Redesigning a minibinder for a DUF2027 protein

The target is a DUF2027 domain-containing protein from Chitinophagaceae.

Target sequence: MIKFSELKQGDYVIAEYEGSRREGEVVRLNGDEKQVCVETEVQEFWYEPDDLYPIPMSDEAMKNLNFSKEIMPDGVVKYKKGSFRMVIPKEGDFSVVEMWYREDRRDHPDVHYVHQLQNHYLQMTKVHLTKEVMA

Starting binder: QFKRITLSRLLRIIQQIRRELAAAEAAAQRDHGSDGDADRRRRRRMRRLQRNLRFTIQQYQRLRRQ

This is the structural model for those sequences.
């Protein structure tokens, strides 16, 4: 499902071991063996890419990444974080995504999963998109 | 509370990895002329299991000492 080449440090993924799936963060990559170290609530653990699954885009995912949400009168939904904006045609419809950073726009980026959003966000803003740590 | 749950999970994972290593070692001894790709995949898997075992044991011991 996820190609090794798609992953960067800081990406969020779902990791599977012995039938249990847990969300986690990519903390290290081994290119020679194409193995991925993912930190979950339980531990850091090395996975084959075949045991990693993408996190689908959703309103909850955007909330967990600390985006503010605005629903426009025409039904369009905007997710904002600083100067970055992500626009979808209607609530819950992440099939078509438009991204803005200040005046820069990406027309029709291929973003279906959280790690893809994180990678686009990094490319556009030069800052890693992460969940805030609650104190 | 959270510490006890985490220690129990780590111990179970250690036991699971040891079972997988024992099975992989047994299978390697009975392998009759496997091709080079299968042998490389098997050795890669065993190195990953050994690395994960070491990491899990270290995490268990570190948490237990707290």
């Amino acid at each position: 499902m996820i190609k090794f080449s798609e992953l960067k440090q800081g990406d969020y993924v779902i990791a599977e071991y012995e039938g249990s799936r847990r969300e986690g963060e990519v903390v290290r990559l081994n290119g020679d063996e194409k193995q991925v170290c993912v930190e979950t609530e339980v531990q850091e653990f090395w996975y084959e890419p075949d045991d990693l699954y993408p996190i689908p885009m959703s309103d909850e995912a955007m909330k967990n990444l600390n985006f503010s949400k605005e629903i426009m009168p025409d039904g369009v939904v905007k997710y904002k974080k600083g100067s970055f904006r992500m626009v979808i045609p209607k609530e819950g419809d992440f099939s078509v995504v438009e991204m803005w950073y200040r005046e820069d726009r990406r027309d029709h980026p291929d973003v279906h999963y959280v790690h893809q959003l994180q990678n686009h966000y990094l490319q556009m803003t030069k800052v890693h998109l992460t969940k805030e740590v609650m104190a | 509370q959270f510490k006890r749950i985490t220690l129990s999970r780590l111990l179970r994972i250690i036991q699971q990895i040891r079972r997988e290593l024992a099975a992989a070692e047994a299978a390697a001894q009975r392998d009759h002329g496997s091709d080079g790709d299968a042998d490389r995949r098997r050795r890669r898997r065993m190195r990953r299991l050994q690395r994960n075992l070491r990491f899990t044991i270290q995490q268990y011991q570190r948490l237990r000492r707290q």

All structures and binding outcomes here are computed predictions, not measurements.

Q: Suppose the first step swaps in Arg48→Lys on the binder. Would that be an upgrade for binding?

A: No, a predicted downgrade. Arg48, on helix 2, lies against the target's Gln35, Trp46 and Glu48 and forms a salt bridge with that glutamate. With lysine, the binder cannot be placed reliably. The charge is unchanged, so arginine's reach and flat guanidinium tip probably matter.

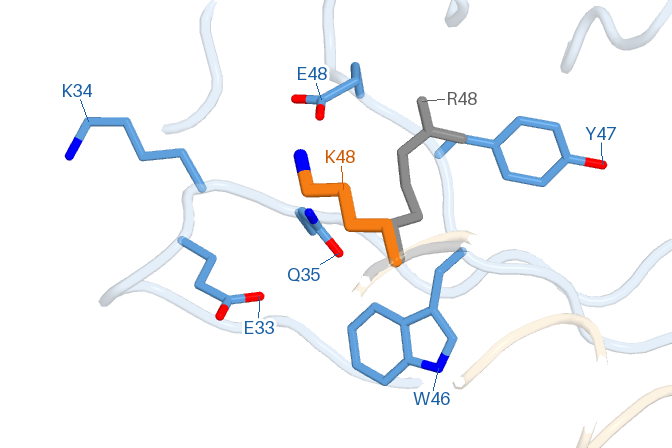
Arg48→Lys overlaid on the earlier pose near target Gln35, Trp46 and Glu48, with the old side chain gray, the new one orange and target residues blue. The close-ups each come from a single predicted structure, whose polar contacts are dashed; the description keeps to bonds found in a majority of the models.

Q: Should I expect Asn52→Trp to boost binding?

A: No, expect a steep decline. Asn52, on helix 2, nestles against the target's Phe45 and Trp46 and hydrogen-bonds to the Trp46 backbone. The variant has no trustworthy docked position. A bulky indole probably cannot fit where a small amide meets the target's strand.

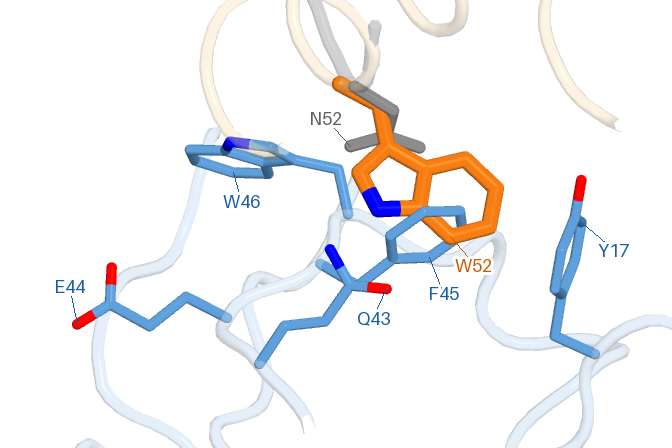
Asn52→Trp overlaid on the earlier pose near target Phe45 and Trp46.

Q: How does Phe2→Tyr compare with the best design so far?

A: It probably matches it. Neither ring keeps hold of the target from this end of helix 1, so the added hydroxyl seems to have little to do.

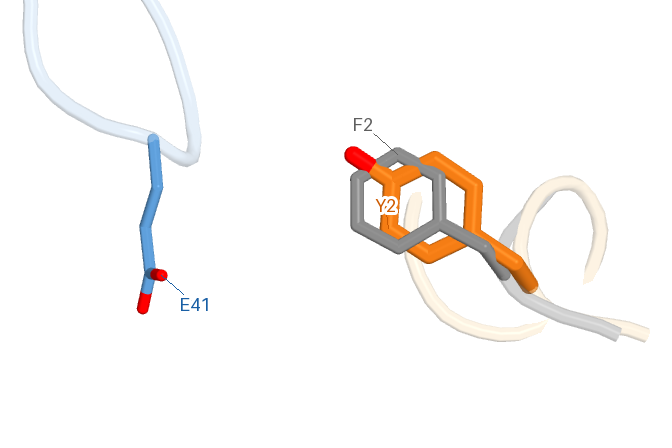
Phe2→Tyr with target Glu41.

Q: Assuming the Ile17→Leu variant were built, would it be expected to beat the best design so far at binding?

A: Most likely, yes, and Leu17 is carried forward. Both side chains rest on the target's Phe45 from helix 1, so the contacts alone do not explain the gain. Leucine may fit the ring better, and it generally favors helices more than isoleucine does.

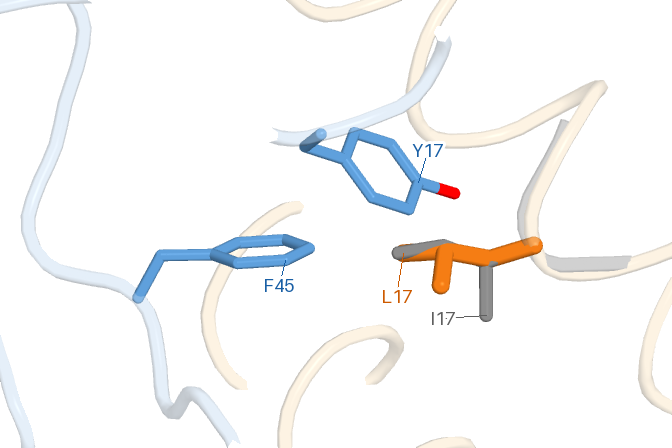
Ile17→Leu with target Tyr17 and Phe45.

Q: Up, down or flat: how does Ile13→Thr affect binding?

A: Flat, by prediction, so Ile13 stays. In the current design it leans from helix 1 onto the target's Tyr17, while threonine leans onto Phe45. Trading one aromatic neighbor for another may even out.

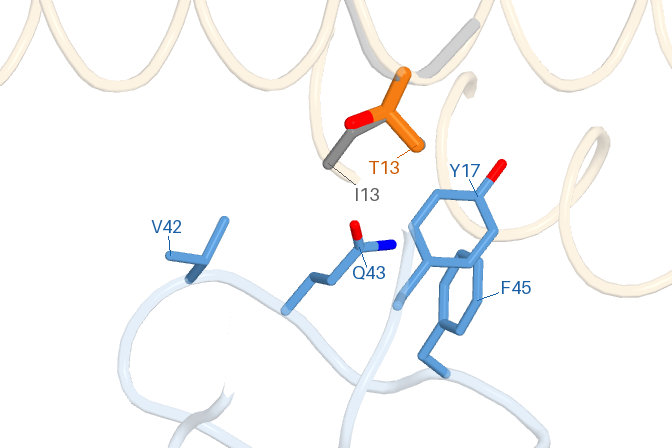
Ile13→Thr with target Tyr17 and Phe45.

Q: What is the expected affinity change for Arg9→Ser?

A: None to speak of, and Arg9 remains. It sits on helix 1 close to the target's Arg22, whereas serine only grazes Val42. Removing a like charge might be expected to help, but this pairing apparently costs little.

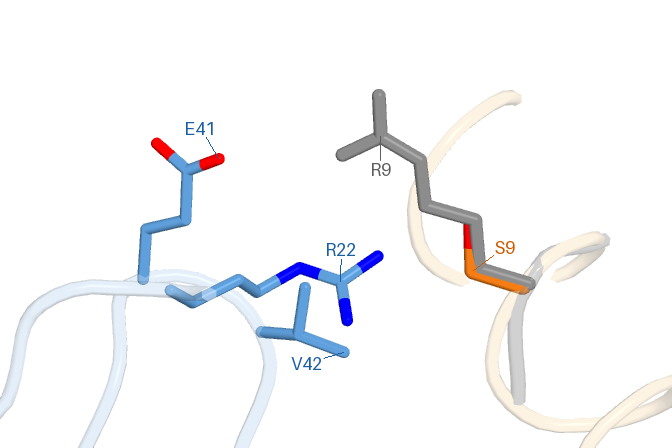
Arg9→Ser with target Arg22 and Val42.

Q: Would swapping in Glu20→Ala be an upgrade for binding?

A: No, the model suggests a downgrade. Glu20, on helix 1, hydrogen-bonds to the target's Tyr17, although it also lies near the negative Glu18. Alanine has no lasting contact. The hydrogen bond appears to be worth more than relief from that repulsion.

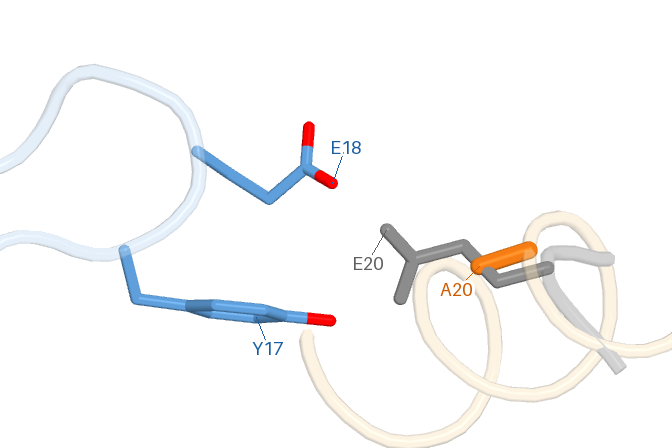
Glu20→Ala with target Tyr17 and Glu18.

Q: Should I expect Thr6→His to strengthen binding?

A: Yes, a boost is likely, and His6 joins Leu17 in the best design so far. Thr6 makes no sustained contact from helix 1. Histidine settles against the target's loop residue Val42 and hydrogen-bonds to its backbone. The longer polar side chain plausibly gives this end of the helix an anchor.

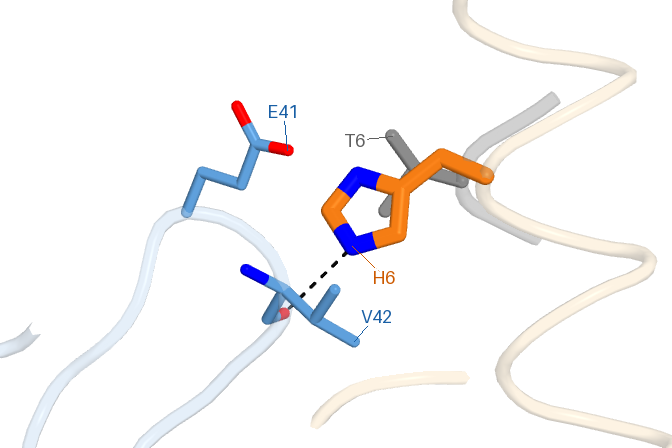
Thr6→His with target Glu41 and Val42.

Q: How does Arg48→Asn measure up to the best design so far?

A: It probably underperforms by a wide margin. Arg48 now spans the target's Gln35, Trp46, Tyr47 and Glu48, keeping its salt bridge. Asparagine merely brushes Gln35 and Trp46, and the binder's Arg44 also loses touch with target Glu33. A short, neutral side chain seems unable to supply either the packing or the charge pairing.

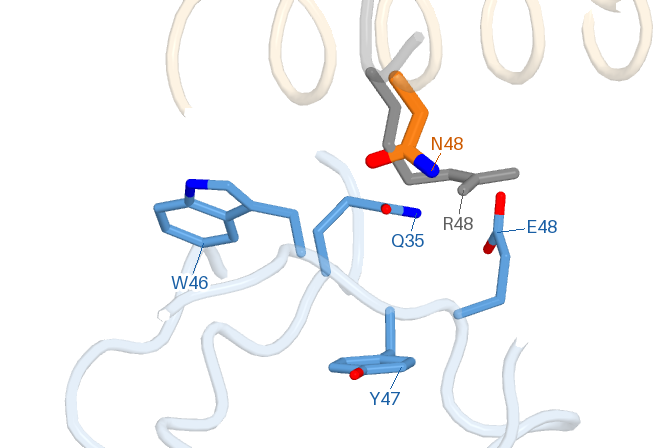
Arg48→Asn with target Gln35, Trp46, Tyr47 and Glu48.

Q: If the Glu20→Tyr variant were built, would it be predicted to bind better than the best design so far?

A: Probably not; it is expected to fall far short. Glu20 offers a hydrogen bond to the target's Tyr17, and with tyrosine in its place the model finds no dependable binding arrangement. Alongside the alanine result, this suggests that the carboxylate is useful and that a large ring may add crowding.

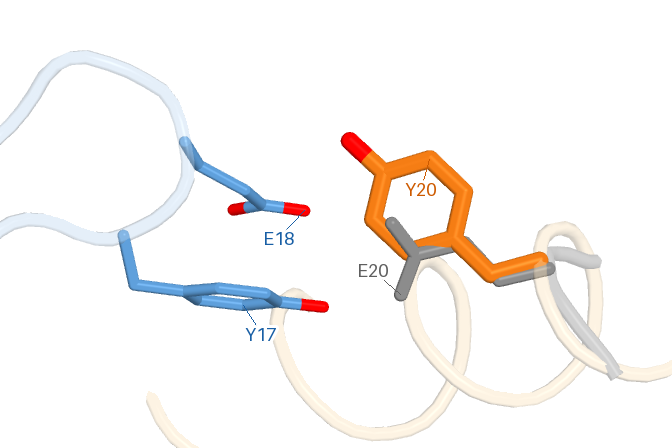
Glu20→Tyr overlaid on the earlier pose near target Tyr17 and Glu18.

Q: Does Arg47→Tyr send binding up, down or leave it flat?

A: Down, in the prediction. Arg47, on helix 2, forms a salt bridge with Glu33 in a target loop. Tyrosine finds no stable partner, and the binder's Arg51 loses its hydrogen bond to target Gln35. An uncharged ring seems a poor match for this acidic spot.

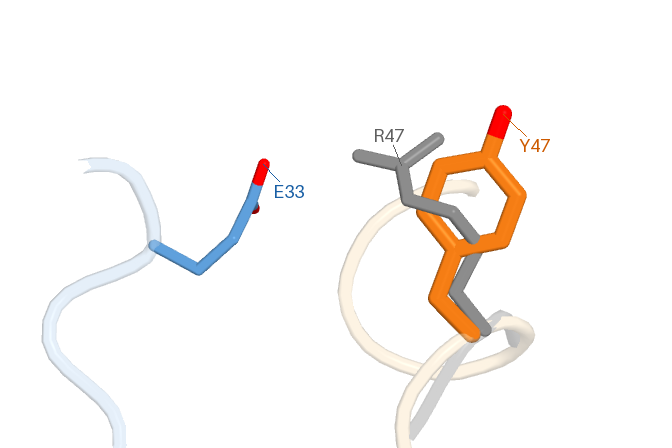
Arg47→Tyr with target Glu33.

Q: What affinity change is expected from Arg51→Tyr?

A: A decrease. From helix 2, Arg51 pairs with the target's Glu33, hydrogen-bonds to Gln35 and lies against Trp46. Tyrosine retains only a glancing contact with Trp46. The binder's Arg48 switches from packing against Gln35 to hydrogen-bonding with it, which apparently does not make up the loss.

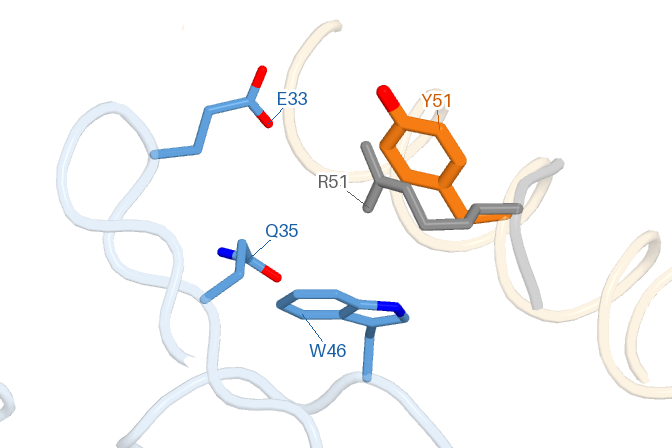
Arg51→Tyr with target Glu33, Gln35 and Trp46.

Q: Suppose Arg48→Lys is made again, now alongside His6 and Leu17. Would that be an upgrade?

A: No, a large predicted downgrade. Arginine has its salt bridge to target Glu48 and its broad contact from Gln35 to Trp46 and Tyr47, while the lysine variant again cannot be docked with certainty. The gains on helix 1 do not seem to make arginine any less necessary.

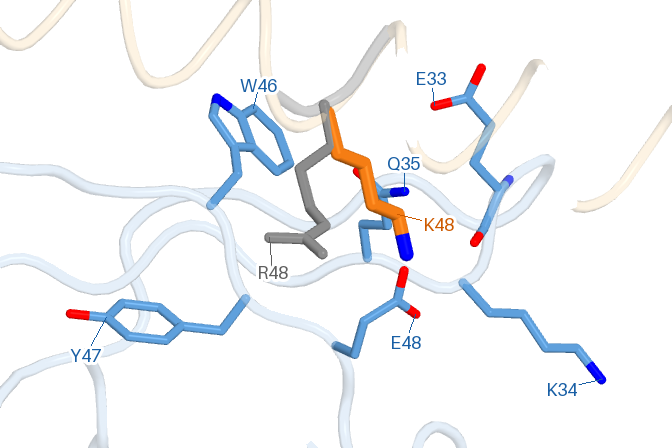
Arg48→Lys overlaid on the earlier pose near target Gln35, Trp46, Tyr47 and Glu48.

Q: Is Gln16→Ser likely to boost binding?

A: No, expect no change, so Gln16 is retained. It rests against the target's Glu18 from helix 1, whereas serine hydrogen-bonds to Tyr17 and Glu18. New hydrogen bonds must displace water, which may be why they bring no net gain.

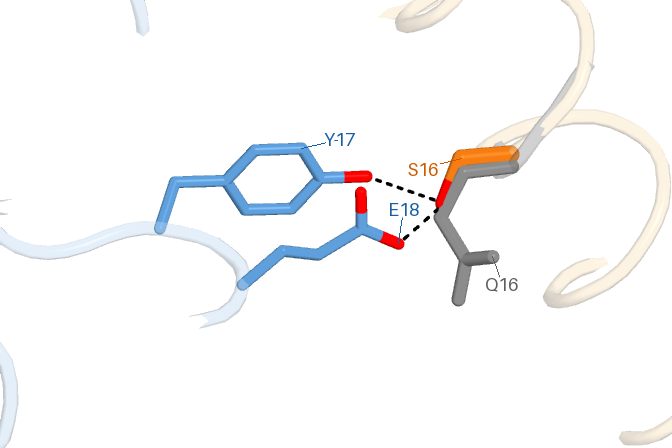
Gln16→Ser with target Tyr17 and Glu18.

Q: How does Arg51→Lys fare against the best design so far?

A: It is predicted to bind about as well, and Arg51 stays. Lysine gives up the salt bridge to target Glu33 and the hydrogen bond to Gln35, but still lies along Trp46. Given the tyrosine result, a long, flexible, positive side chain that covers Trp46 seems to matter more than those particular bonds.

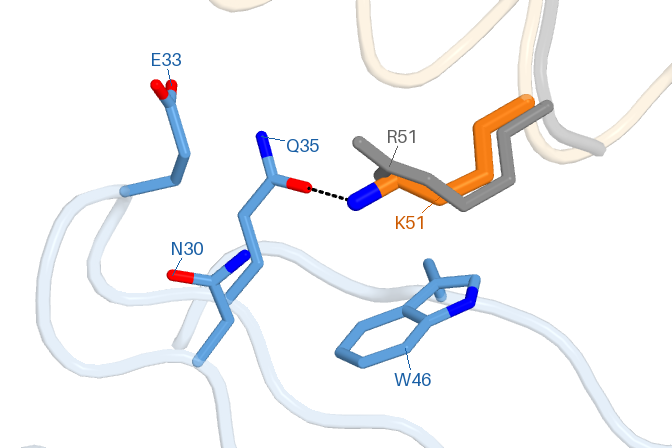
Arg51→Lys with target Glu33, Gln35 and Trp46.

Q: Assuming Arg47→Asp were built, would it be expected to outdo the best design so far at binding?

A: Probably not; it would fall short. The salt bridge to target Glu33 disappears, and aspartate engages nothing consistently. It may also repel Glu33, although the tyrosine result suggests that losing the bridge is costly without any repulsion.

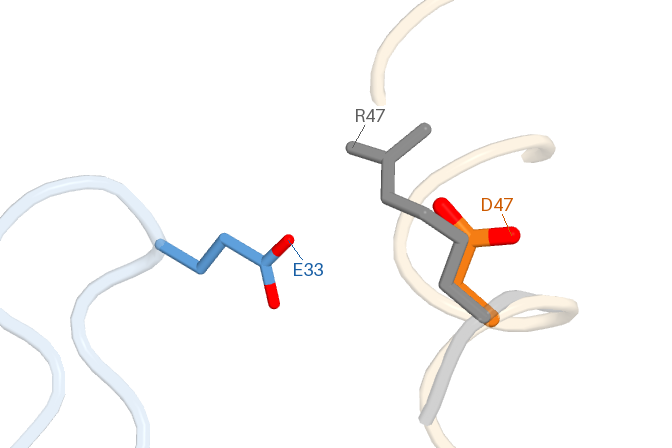
Arg47→Asp with target Glu33.

Q: Up, down or flat: what does Leu10→Met do to binding?

A: Down, as modelled. Leu10, on helix 1, sits against the target's Gln43, while methionine only skims Val42 and Gln43. The binder's Arg9 gains contact with Val42, but His6 loses its hydrogen bond to the Val42 backbone. The more flexible side chain may unsettle that nearby anchor.

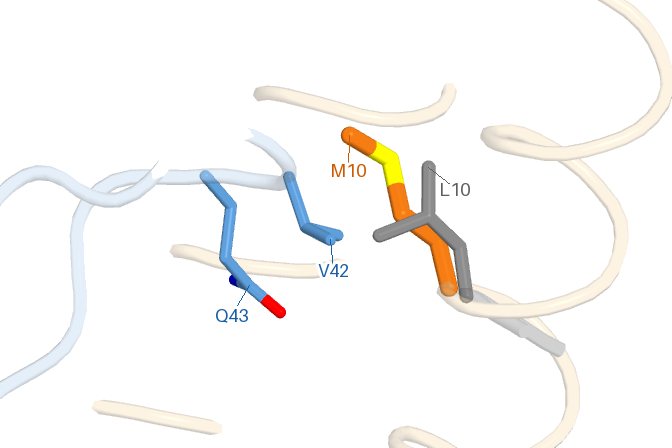
Leu10→Met with target Val42 and Gln43.

Q: What change in affinity should Arg47→Gln bring?

A: A predicted decrease. The salt bridge with target Glu33 gives way to a faint touch. Aromatic, acidic and neutral polar replacements have all lost ground here, which points to positive charge as the missing feature.

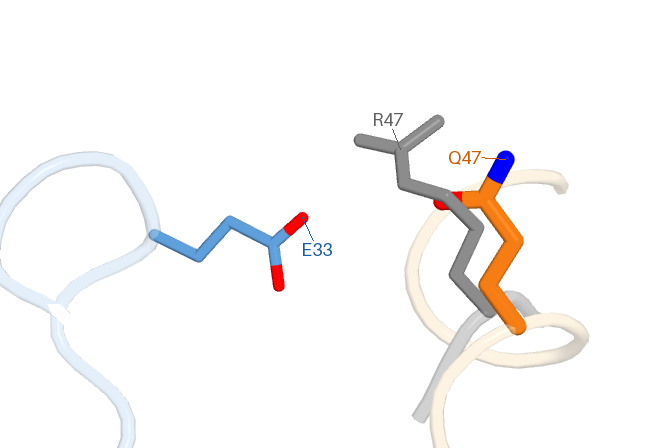
Arg47→Gln with target Glu33.

Q: Suppose this step swaps in Phe55→Leu. Would that be an upgrade for binding?

A: Yes, a large predicted upgrade, and Leu55 is kept. Phe55, on helix 2, presses on the target's Glu44 in the current design. Leucine lightly touches Arg28, Gln43, Glu44, Phe45 and Trp46, and the binder's Arg9 gains contact with target Val42. These light contacts do not readily explain so large a gain. The smaller side chain may let the whole binder seat better.

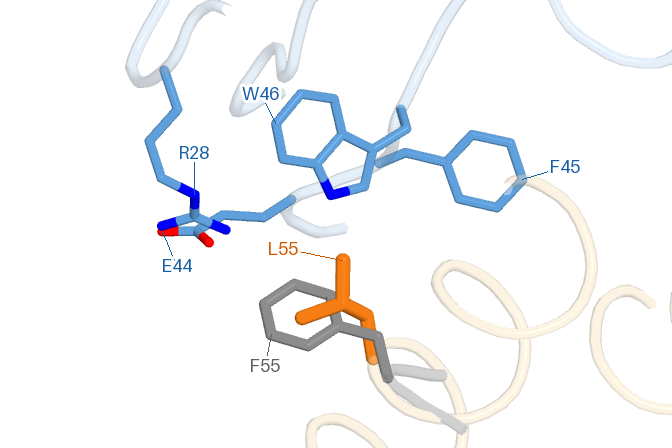
Phe55→Leu with target Arg28, Glu44, Phe45 and Trp46.

The best design overall carries Thr6→His + Ile17→Leu + Phe55→Leu. It is predicted to bind far better than the starting binder, and its interface is modelled with confidence.

Final binder: QFKRIHLSRLLRIIQQLRRELAAAEAAAQRDHGSDGDADRRRRRRMRRLQRNLRLTIQQYQRLRRQ

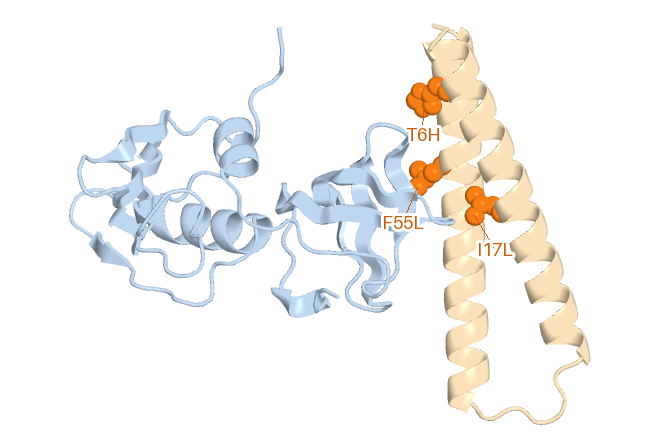
The final complex, with the target pale blue, the binder pale orange and the side chains that differ from the start as orange spheres.

The predictions favor a binder whose helix 2 follows the target's strand around Phe45 and Trp46 and offers positive charges to the acids nearby. Binder position 48 calls for arginine, facing target Trp46 and Glu48, and even lysine falls short. Position 47 favors arginine paired with target Glu33, while position 51 accepts arginine or lysine over Trp46. Asn52 suits the target's backbone at Trp46, and leucine is preferred to phenylalanine at position 55.

On helix 1, the predictions favor histidine at position 6 for the target's Val42 backbone, leucine at 10 and 17, the latter against target Phe45, and glutamate at 20 for target Tyr17. Positions 2, 9, 13 and 16 tolerate the replacements tried. The changes to avoid are large rings at 20, 51 and 52, alanine at 20, methionine at 10, and any loss of positive charge at 47 or 48.